# Fitting a minibinder to an ADP-ribosyl-(dinitrogen reductase) hydrolase

A lone tryptophan marks the binding site on this ADP-ribosyl-(dinitrogen reductase) hydrolase from Betaproteobacteria. It sits on a strand, in a surface that mixes hydrophobic and charged side chains.

Target sequence: MAGKTPPVTESEIVQYFANRTGKDLIDTRAQHLTNPLTRWFIAETDFGRNLKVAYMPTNSGIVIKSAYDPNATELRIYKKVGLP

Starting 93-residue minibinder: NNFYDIDEIISFINRLYRYLKRIIRRLAASGGGGASSRLLEYLRNLLIFIARLLIQLQAQQPPEEEVNELDDDPPPDPDDPVKFRLFLNFFDQ

In silico complex, binder last:
């Protein structure tokens, strides 16, 4: 129980996409290749919570694979290659 | 070559989304009666539609960078069912 981040809500995911300011990154790790490829970015909710969402675009929408607070590696990578 | 830049369209729709969200927040704070509740419900449904359109337009743009140095994803939390199909069928709604 202690140390667990709050669950990500649908509203937070909508806010995440609407608040995007950086680049859309493709996950090309060999063990995680999908069709279509998995994309992700880091953005804040309306209340300042940083999220990373792994998703796959489809012809009629998106499929959300996961959503969580990003770890230190993900934050470092996004600051290096994801910001404009 | 086109007269409309997709990035400008996405930016405009994002501004509409934020403006509508602000109107809904203000209207909800002012209270009212049943007519105000129906208007709020309509506006909230419109906000969801605009948000889905924005997400779909963003997802249709080509991705910008490749990354292959991530750690493994965290294991799924069984108390947090995050796998949404909410956006799979925008045009079926």

Every structure here is computed, and every verdict on binding comes from a prediction about the interface, not a measurement. Each mutant is compared with the baseline, the best design so far. Mutations always refer to the binder.

## Mutant 1: D71G

D71G leaves predicted binding about the same. Binder loop residue Asp71 packs against and hydrogen-bonds to target Thr73. Glycine loses both contacts but keeps the backbone hydrogen bond to target Arg29, suggesting that the side chain is dispensable. The baseline stands.

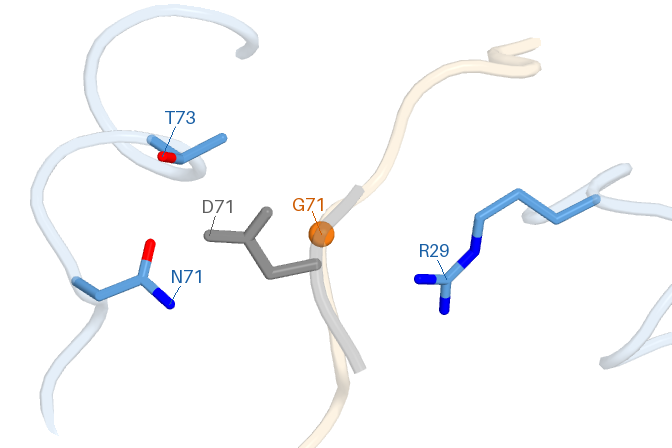
D71G near target Arg29 and Thr73, with the old side chain gray, the new one orange and target residues blue. The close-ups each come from a single predicted structure, whose polar contacts are dashed; some don't hold up in repeat predictions, and the text doesn't count them.

## Mutant 2: D80E

The calculation is indifferent to D80E, which is not kept. In the binder's loop, Asp80 only grazes target Pro7 and Val8, and the longer glutamate finds no lasting partner.

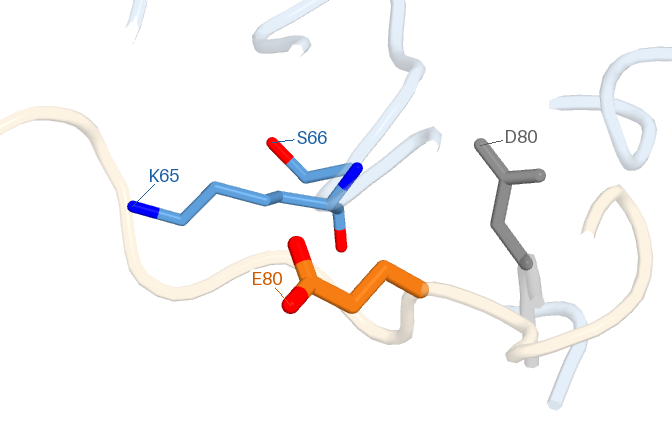
D80E beside target Lys65 and Ser66.

## Mutant 3: L88I

L88I brings no clear predicted change. Binder loop residue Leu88 brushes target Ile62, whereas isoleucine packs against target Ile64. Contacts elsewhere both form and break, perhaps cancelling out, and leucine stays.

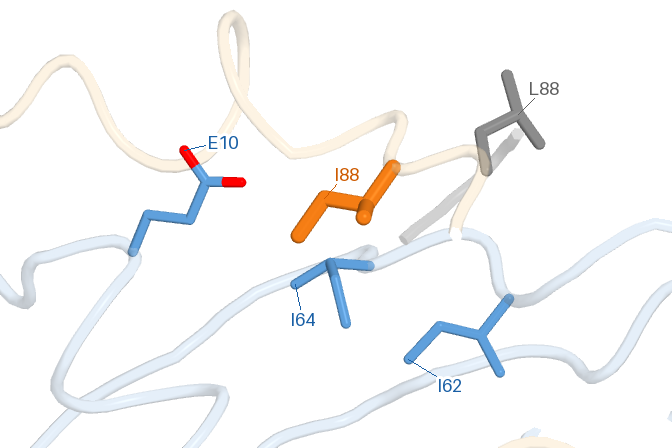
L88I with target Ile62 and Ile64.

## Mutant 4: E65V

With E65V, the modelled interaction holds level. Valine gives up the binder loop's salt bridge to target Lys23 but packs on target Leu25 and Val81. Both residues pair their backbone with target Ile26, which may matter more than charge. Glutamate is retained.

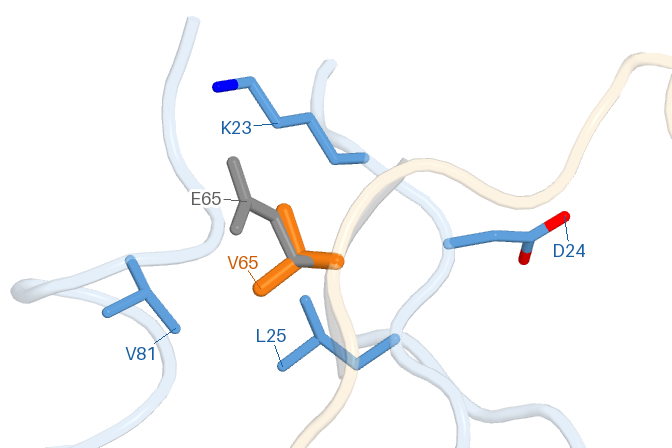
E65V among target Lys23, Leu25 and Val81.

## Mutant 5: A51R, Q58E, F84H, F90L

Together, A51R, Q58E, F84H and F90L are disfavored by the calculation and dropped. In the baseline, helical Ala51 packs on target Val14, Gln58 hydrogen-bonds to the target's Phe17 backbone, and strand residue Phe84 contacts a patch including target Ile13 and Ile64. Phe90 has no steady partner. Added charge or polarity may suit these sites poorly, but the mutant cannot be placed reliably, and no single mutation can be blamed.

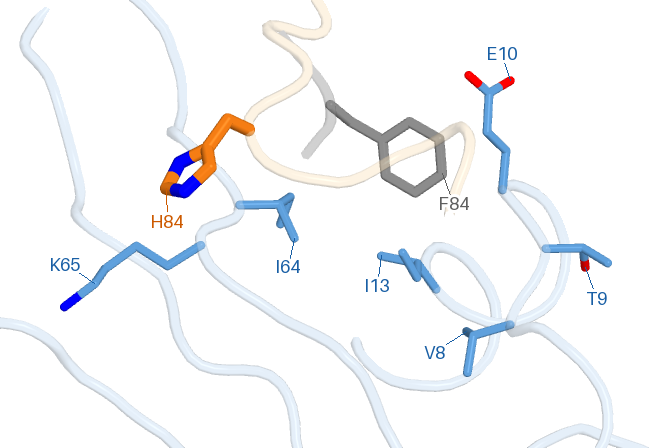
F84H overlaid on the baseline pose near target Ile13 and Ile64.

## Mutant 6: A59E, Q61L, P63K, L86Y

The combination A59E, Q61L, P63K and L86Y is predicted to diminish binding and is discarded. Binder Ala59 and Gln61 make backbone hydrogen bonds to target Arg39, Pro63 packs on target Ile26 and Arg39, and Leu86 lacks a steady contact. Lysine beside that arginine might be repelled, but the mutant's placement is too uncertain to tell.

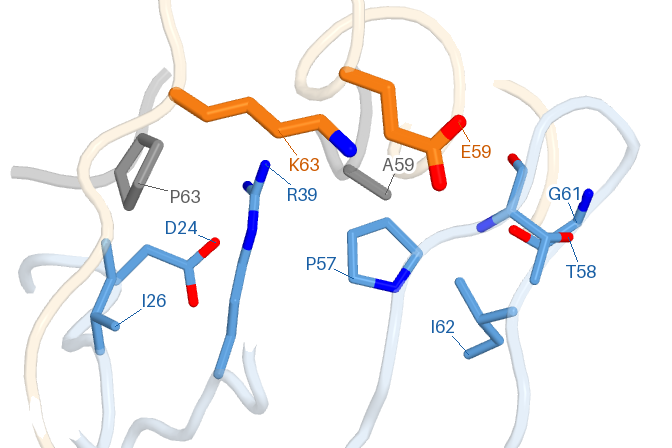
P63K and A59E overlaid on the baseline pose near target Ile26 and Arg39.

## Mutant 7: F84L

F84L is roughly neutral in the calculation. The smaller leucine loses the ring's packing and only skims target Val63 and Ile64. Binder Phe87, on the same strand, now packs on target Ile13 and may compensate. Phe84 remains.

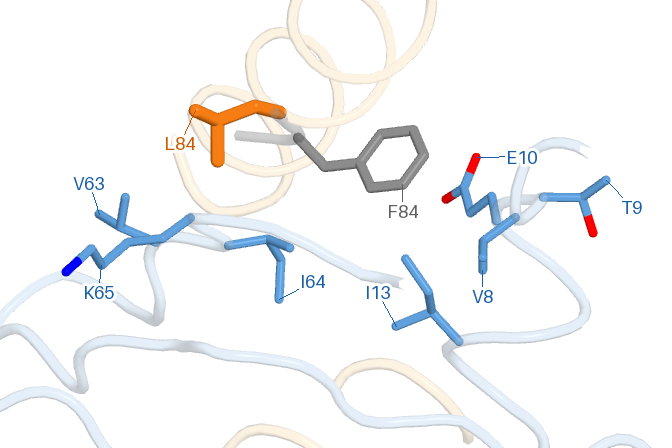
F84L with target Ile13, Val63 and Ile64.

## Mutant 8: F87P

F87P gives a predicted loss and is rejected. Binder Phe87 makes only glancing contact with target Ile13, yet the mutant has no dependable binding geometry. Proline restricts the backbone and lacks an amide hydrogen, so it probably disturbs the binder's strand.

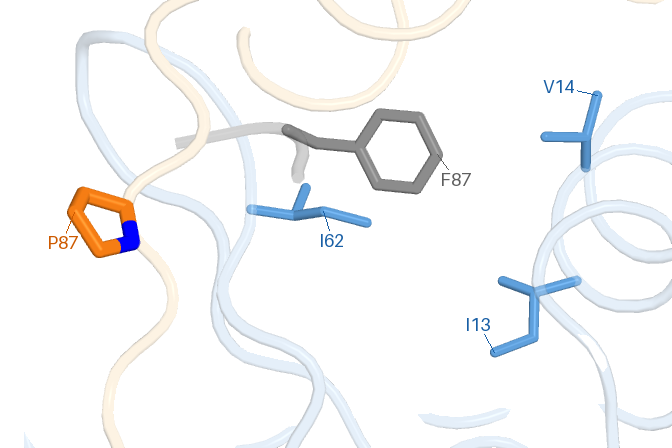
F87P overlaid on the baseline pose near target Ile13.

## Mutant 9: Y17L

The modelled interaction gets weaker with Y17L, so tyrosine stays. From the binder's first helix, Tyr17 packs on target Val14 and Ala18. The mutant cannot be positioned with confidence, suggesting that the ring's reach or its hydroxyl matters.

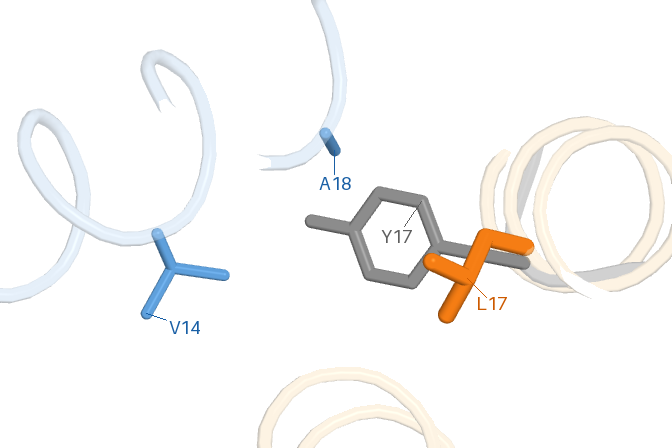
Y17L overlaid on the baseline pose beside target Val14 and Ala18.

## Mutant 10: F87W

Predicted binding hardly moves with F87W, and the baseline is unchanged. Tryptophan trades a light touch on target Ile13 for one on target Ile62. Tolerance of this bulkier ring supports the idea that proline's difficulty lies in the backbone.

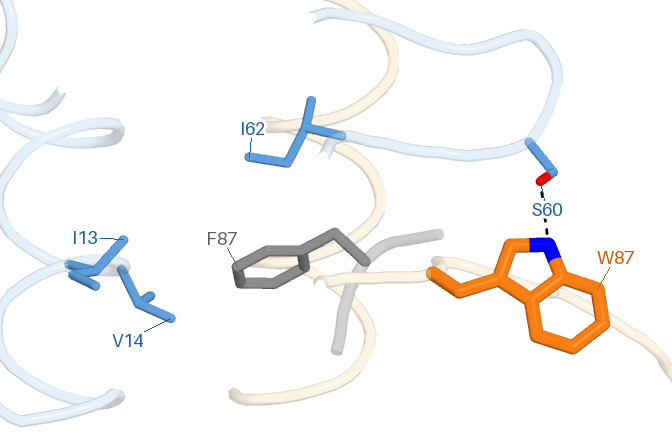
F87W near target Ile13 and Ile62.

## Mutant 11: L47K

L47K is predicted to boost binding and becomes the baseline. Leu47, in the binder's second helix, has no steady partner, but lysine forms a salt bridge with target Asp46. The binder shifts, and its Tyr17 leaves target Val14 to pack against and hydrogen-bond to the same aspartate. Gathering complementary groups around this acid plausibly outweighs the hydrogen bonds lost elsewhere.

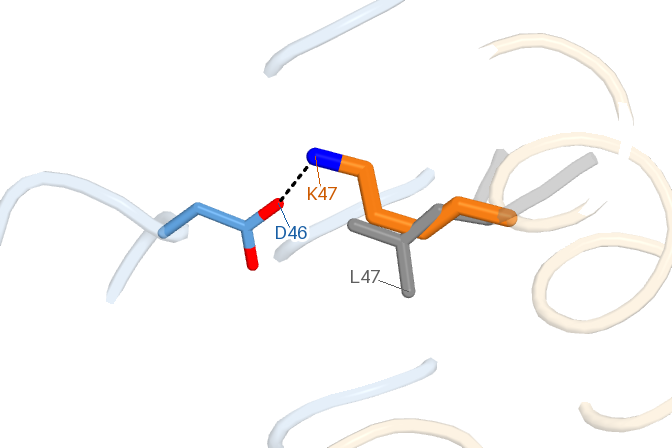
L47K beside target Asp46.

## Mutant 12: D71V

The calculation disfavors D71V, which is set aside. In this baseline, binder Asp71 scarcely reaches target Ile77. Valine packs against it and the binder shifts, but the added contacts do not explain the loss. Since glycine is tolerated, a branched side chain may constrain this loop awkwardly.

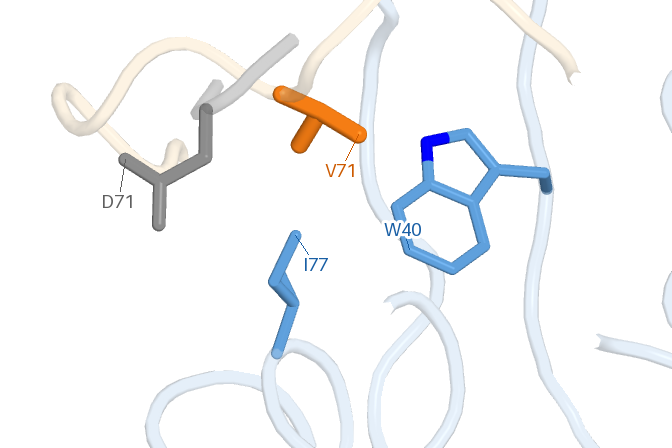
D71V with target Trp40 and Ile77.

## Mutant 13: E64G

E64G yields a predicted gain and is carried forward. Glycine sacrifices a salt bridge to target Arg20 and packing on target Lys23, while keeping the backbone pairing with target Asp24. Binder Glu65 loses its salt bridge too, but Glu66 and Val67 gain packing on target Ile26 and Ile77, respectively. Flexibility may let the loop settle more closely along the target's strand.

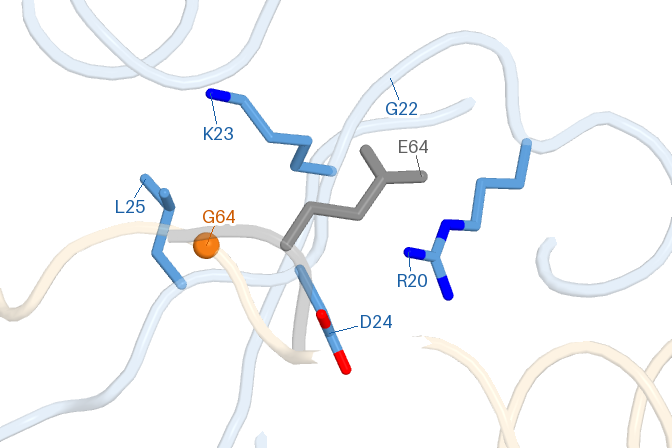
E64G near target Arg20, Lys23 and Asp24.

## Mutant 14: V82M

V82M makes little difference to the modelled interaction and is not adopted. This binder loop position swaps packing on target Ser66 for packing on target Val8, apparently an even exchange.

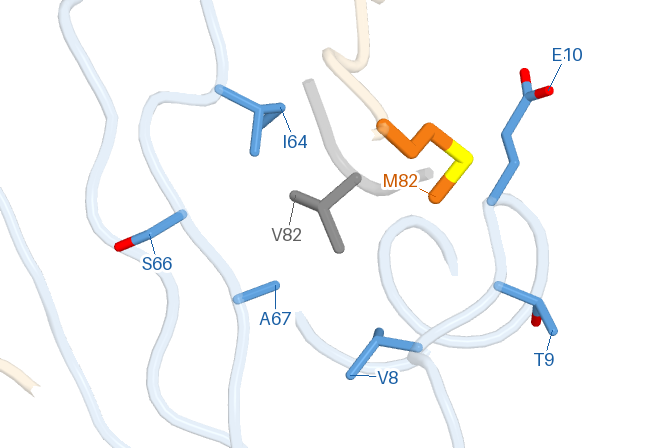
V82M with target Val8 and Ser66.

## Mutant 15: E66P

E66P produces neither a clear predicted gain nor a loss. Proline keeps the contact with target Thr28 and drops that with target Ile26. The binder's loop seems to accept the rigid ring, but the baseline stays.

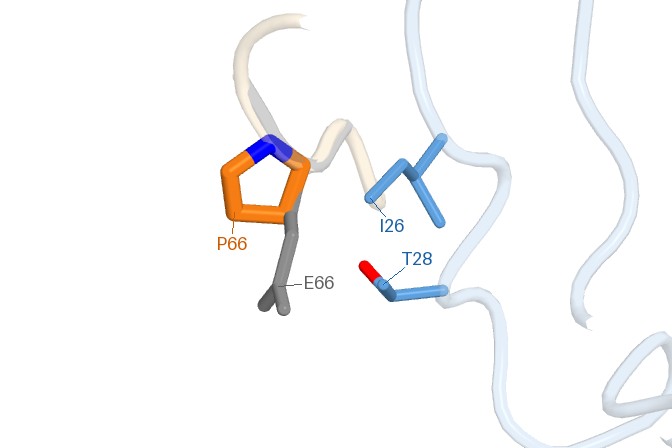
E66P beside target Ile26 and Thr28.

## Mutant 16: E66P, D71G, L86I, L88F

With E66P, D71G, L86I and L88F, the modelled interaction gets stronger, and all four enter the baseline. Pro66 and Gly71 retain contacts with target Thr28 and Arg29, respectively. Binder Leu88 previously paired its backbone with target Ile62. Now Ile86, replacing a loosely touching leucine, takes that role, while Phe88 pairs with target Ser60 and packs along target residues 59 to 62.

Extended strand pairing is a plausible cause. E66P and D71G are each neutral alone on earlier baselines, but no mutant isolates L86I or L88F, so the credit belongs to the set.

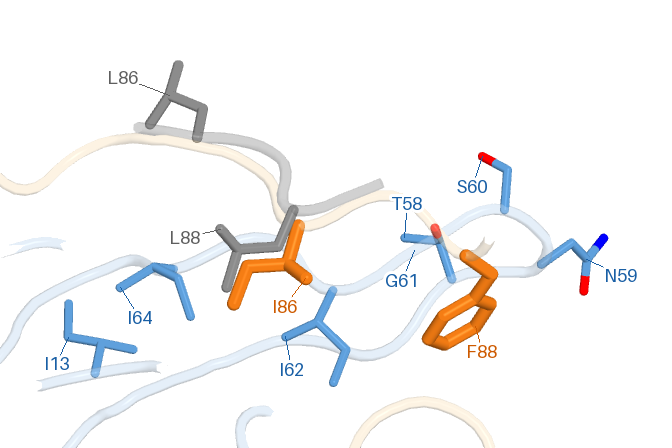
L88F and L86I along target Asn59, Ser60, Gly61 and Ile62.

## Mutant 17: F84M

F84M leaves the modelled interaction essentially unchanged. Methionine reproduces the ring's packing on target Glu10, Ile13 and Ile64 and keeps the backbone pairing with Ile64. Aromaticity appears optional here, although Phe84 is retained.

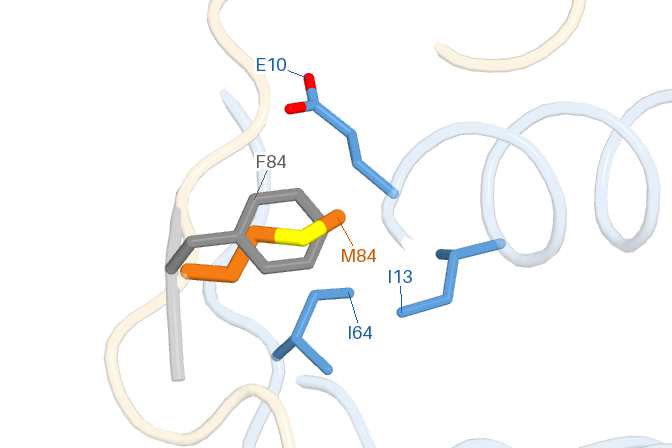
F84M against target Glu10, Ile13 and Ile64.

## Mutant 18: K21T, A51I, P63N, F84Y

K21T, A51I, P63N and F84Y together cause a large predicted loss and are rejected. Thr21 lacks the lysine's salt bridge to target Asp46, and binder Tyr17 and Lys47 lose that partner as well. Asn63 gives up proline's packing, and Tyr84 leaves the Ile13 patch for target Val63 and Lys65. Ile51 packs more fully on target Val14 and Ala18, without rescuing the mutant. The dismantled Asp46 cluster is a likely contributor, though the four effects cannot be separated.

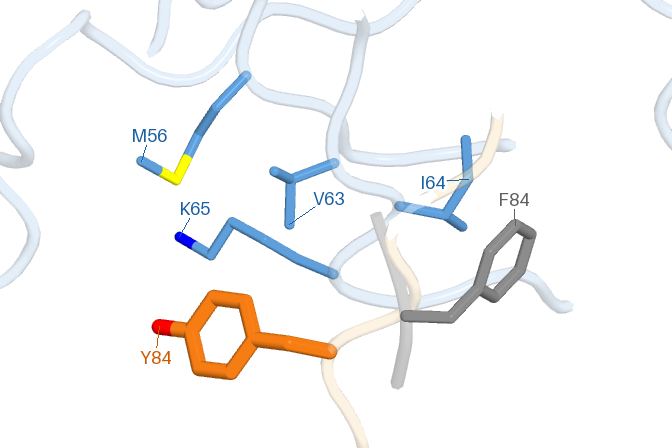
F84Y near target Val63, Ile64 and Lys65.

## What the target wants from a binder

Mutant 16 is the best design overall. It carries L47K, E64G, E66P, D71G, L86I and L88F, and its predicted binding is far stronger than the starting design's.

Final sequence: NNFYDIDEIISFINRLYRYLKRIIRRLAASGGGGASSRLLEYLRNLKIFIARLLIQLQAQQPPGEPVNELGDDPPPDPDDPVKFRIFFNFFDQ

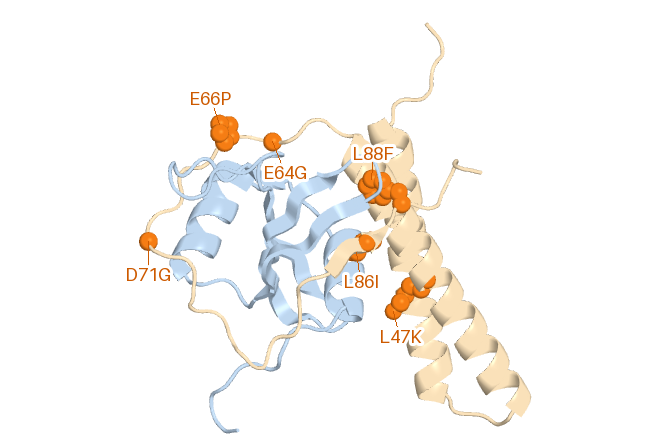
The final complex, with the target pale blue, the binder pale orange and side chains that differ from the start as orange spheres.

The predictions favor surrounding target Asp46 with lysines at binder positions 21 and 47 and tyrosine at 17. Nearby, binder Leu54 and Ile55 supply hydrophobic packing against the target's helix.

Along target residues 24 to 28, they favor backbone pairing from the binder's loop, with glycine at 64 and latitude in the side chains at 65 and 66. Binder Val67 provides a compact hydrophobic contact with target Leu25, Trp40 and Ile77.

Along target residues 60 to 64, they favor a second stretch of paired backbone, with Ile86 and Phe88 in the best combination and a nonpolar phenylalanine or methionine at 84.

The calculations argue against proline at 87, leucine at 17, valine at 71 and combinations that strip the partners from target Asp46. Extra contacts alone do not ensure a predicted gain.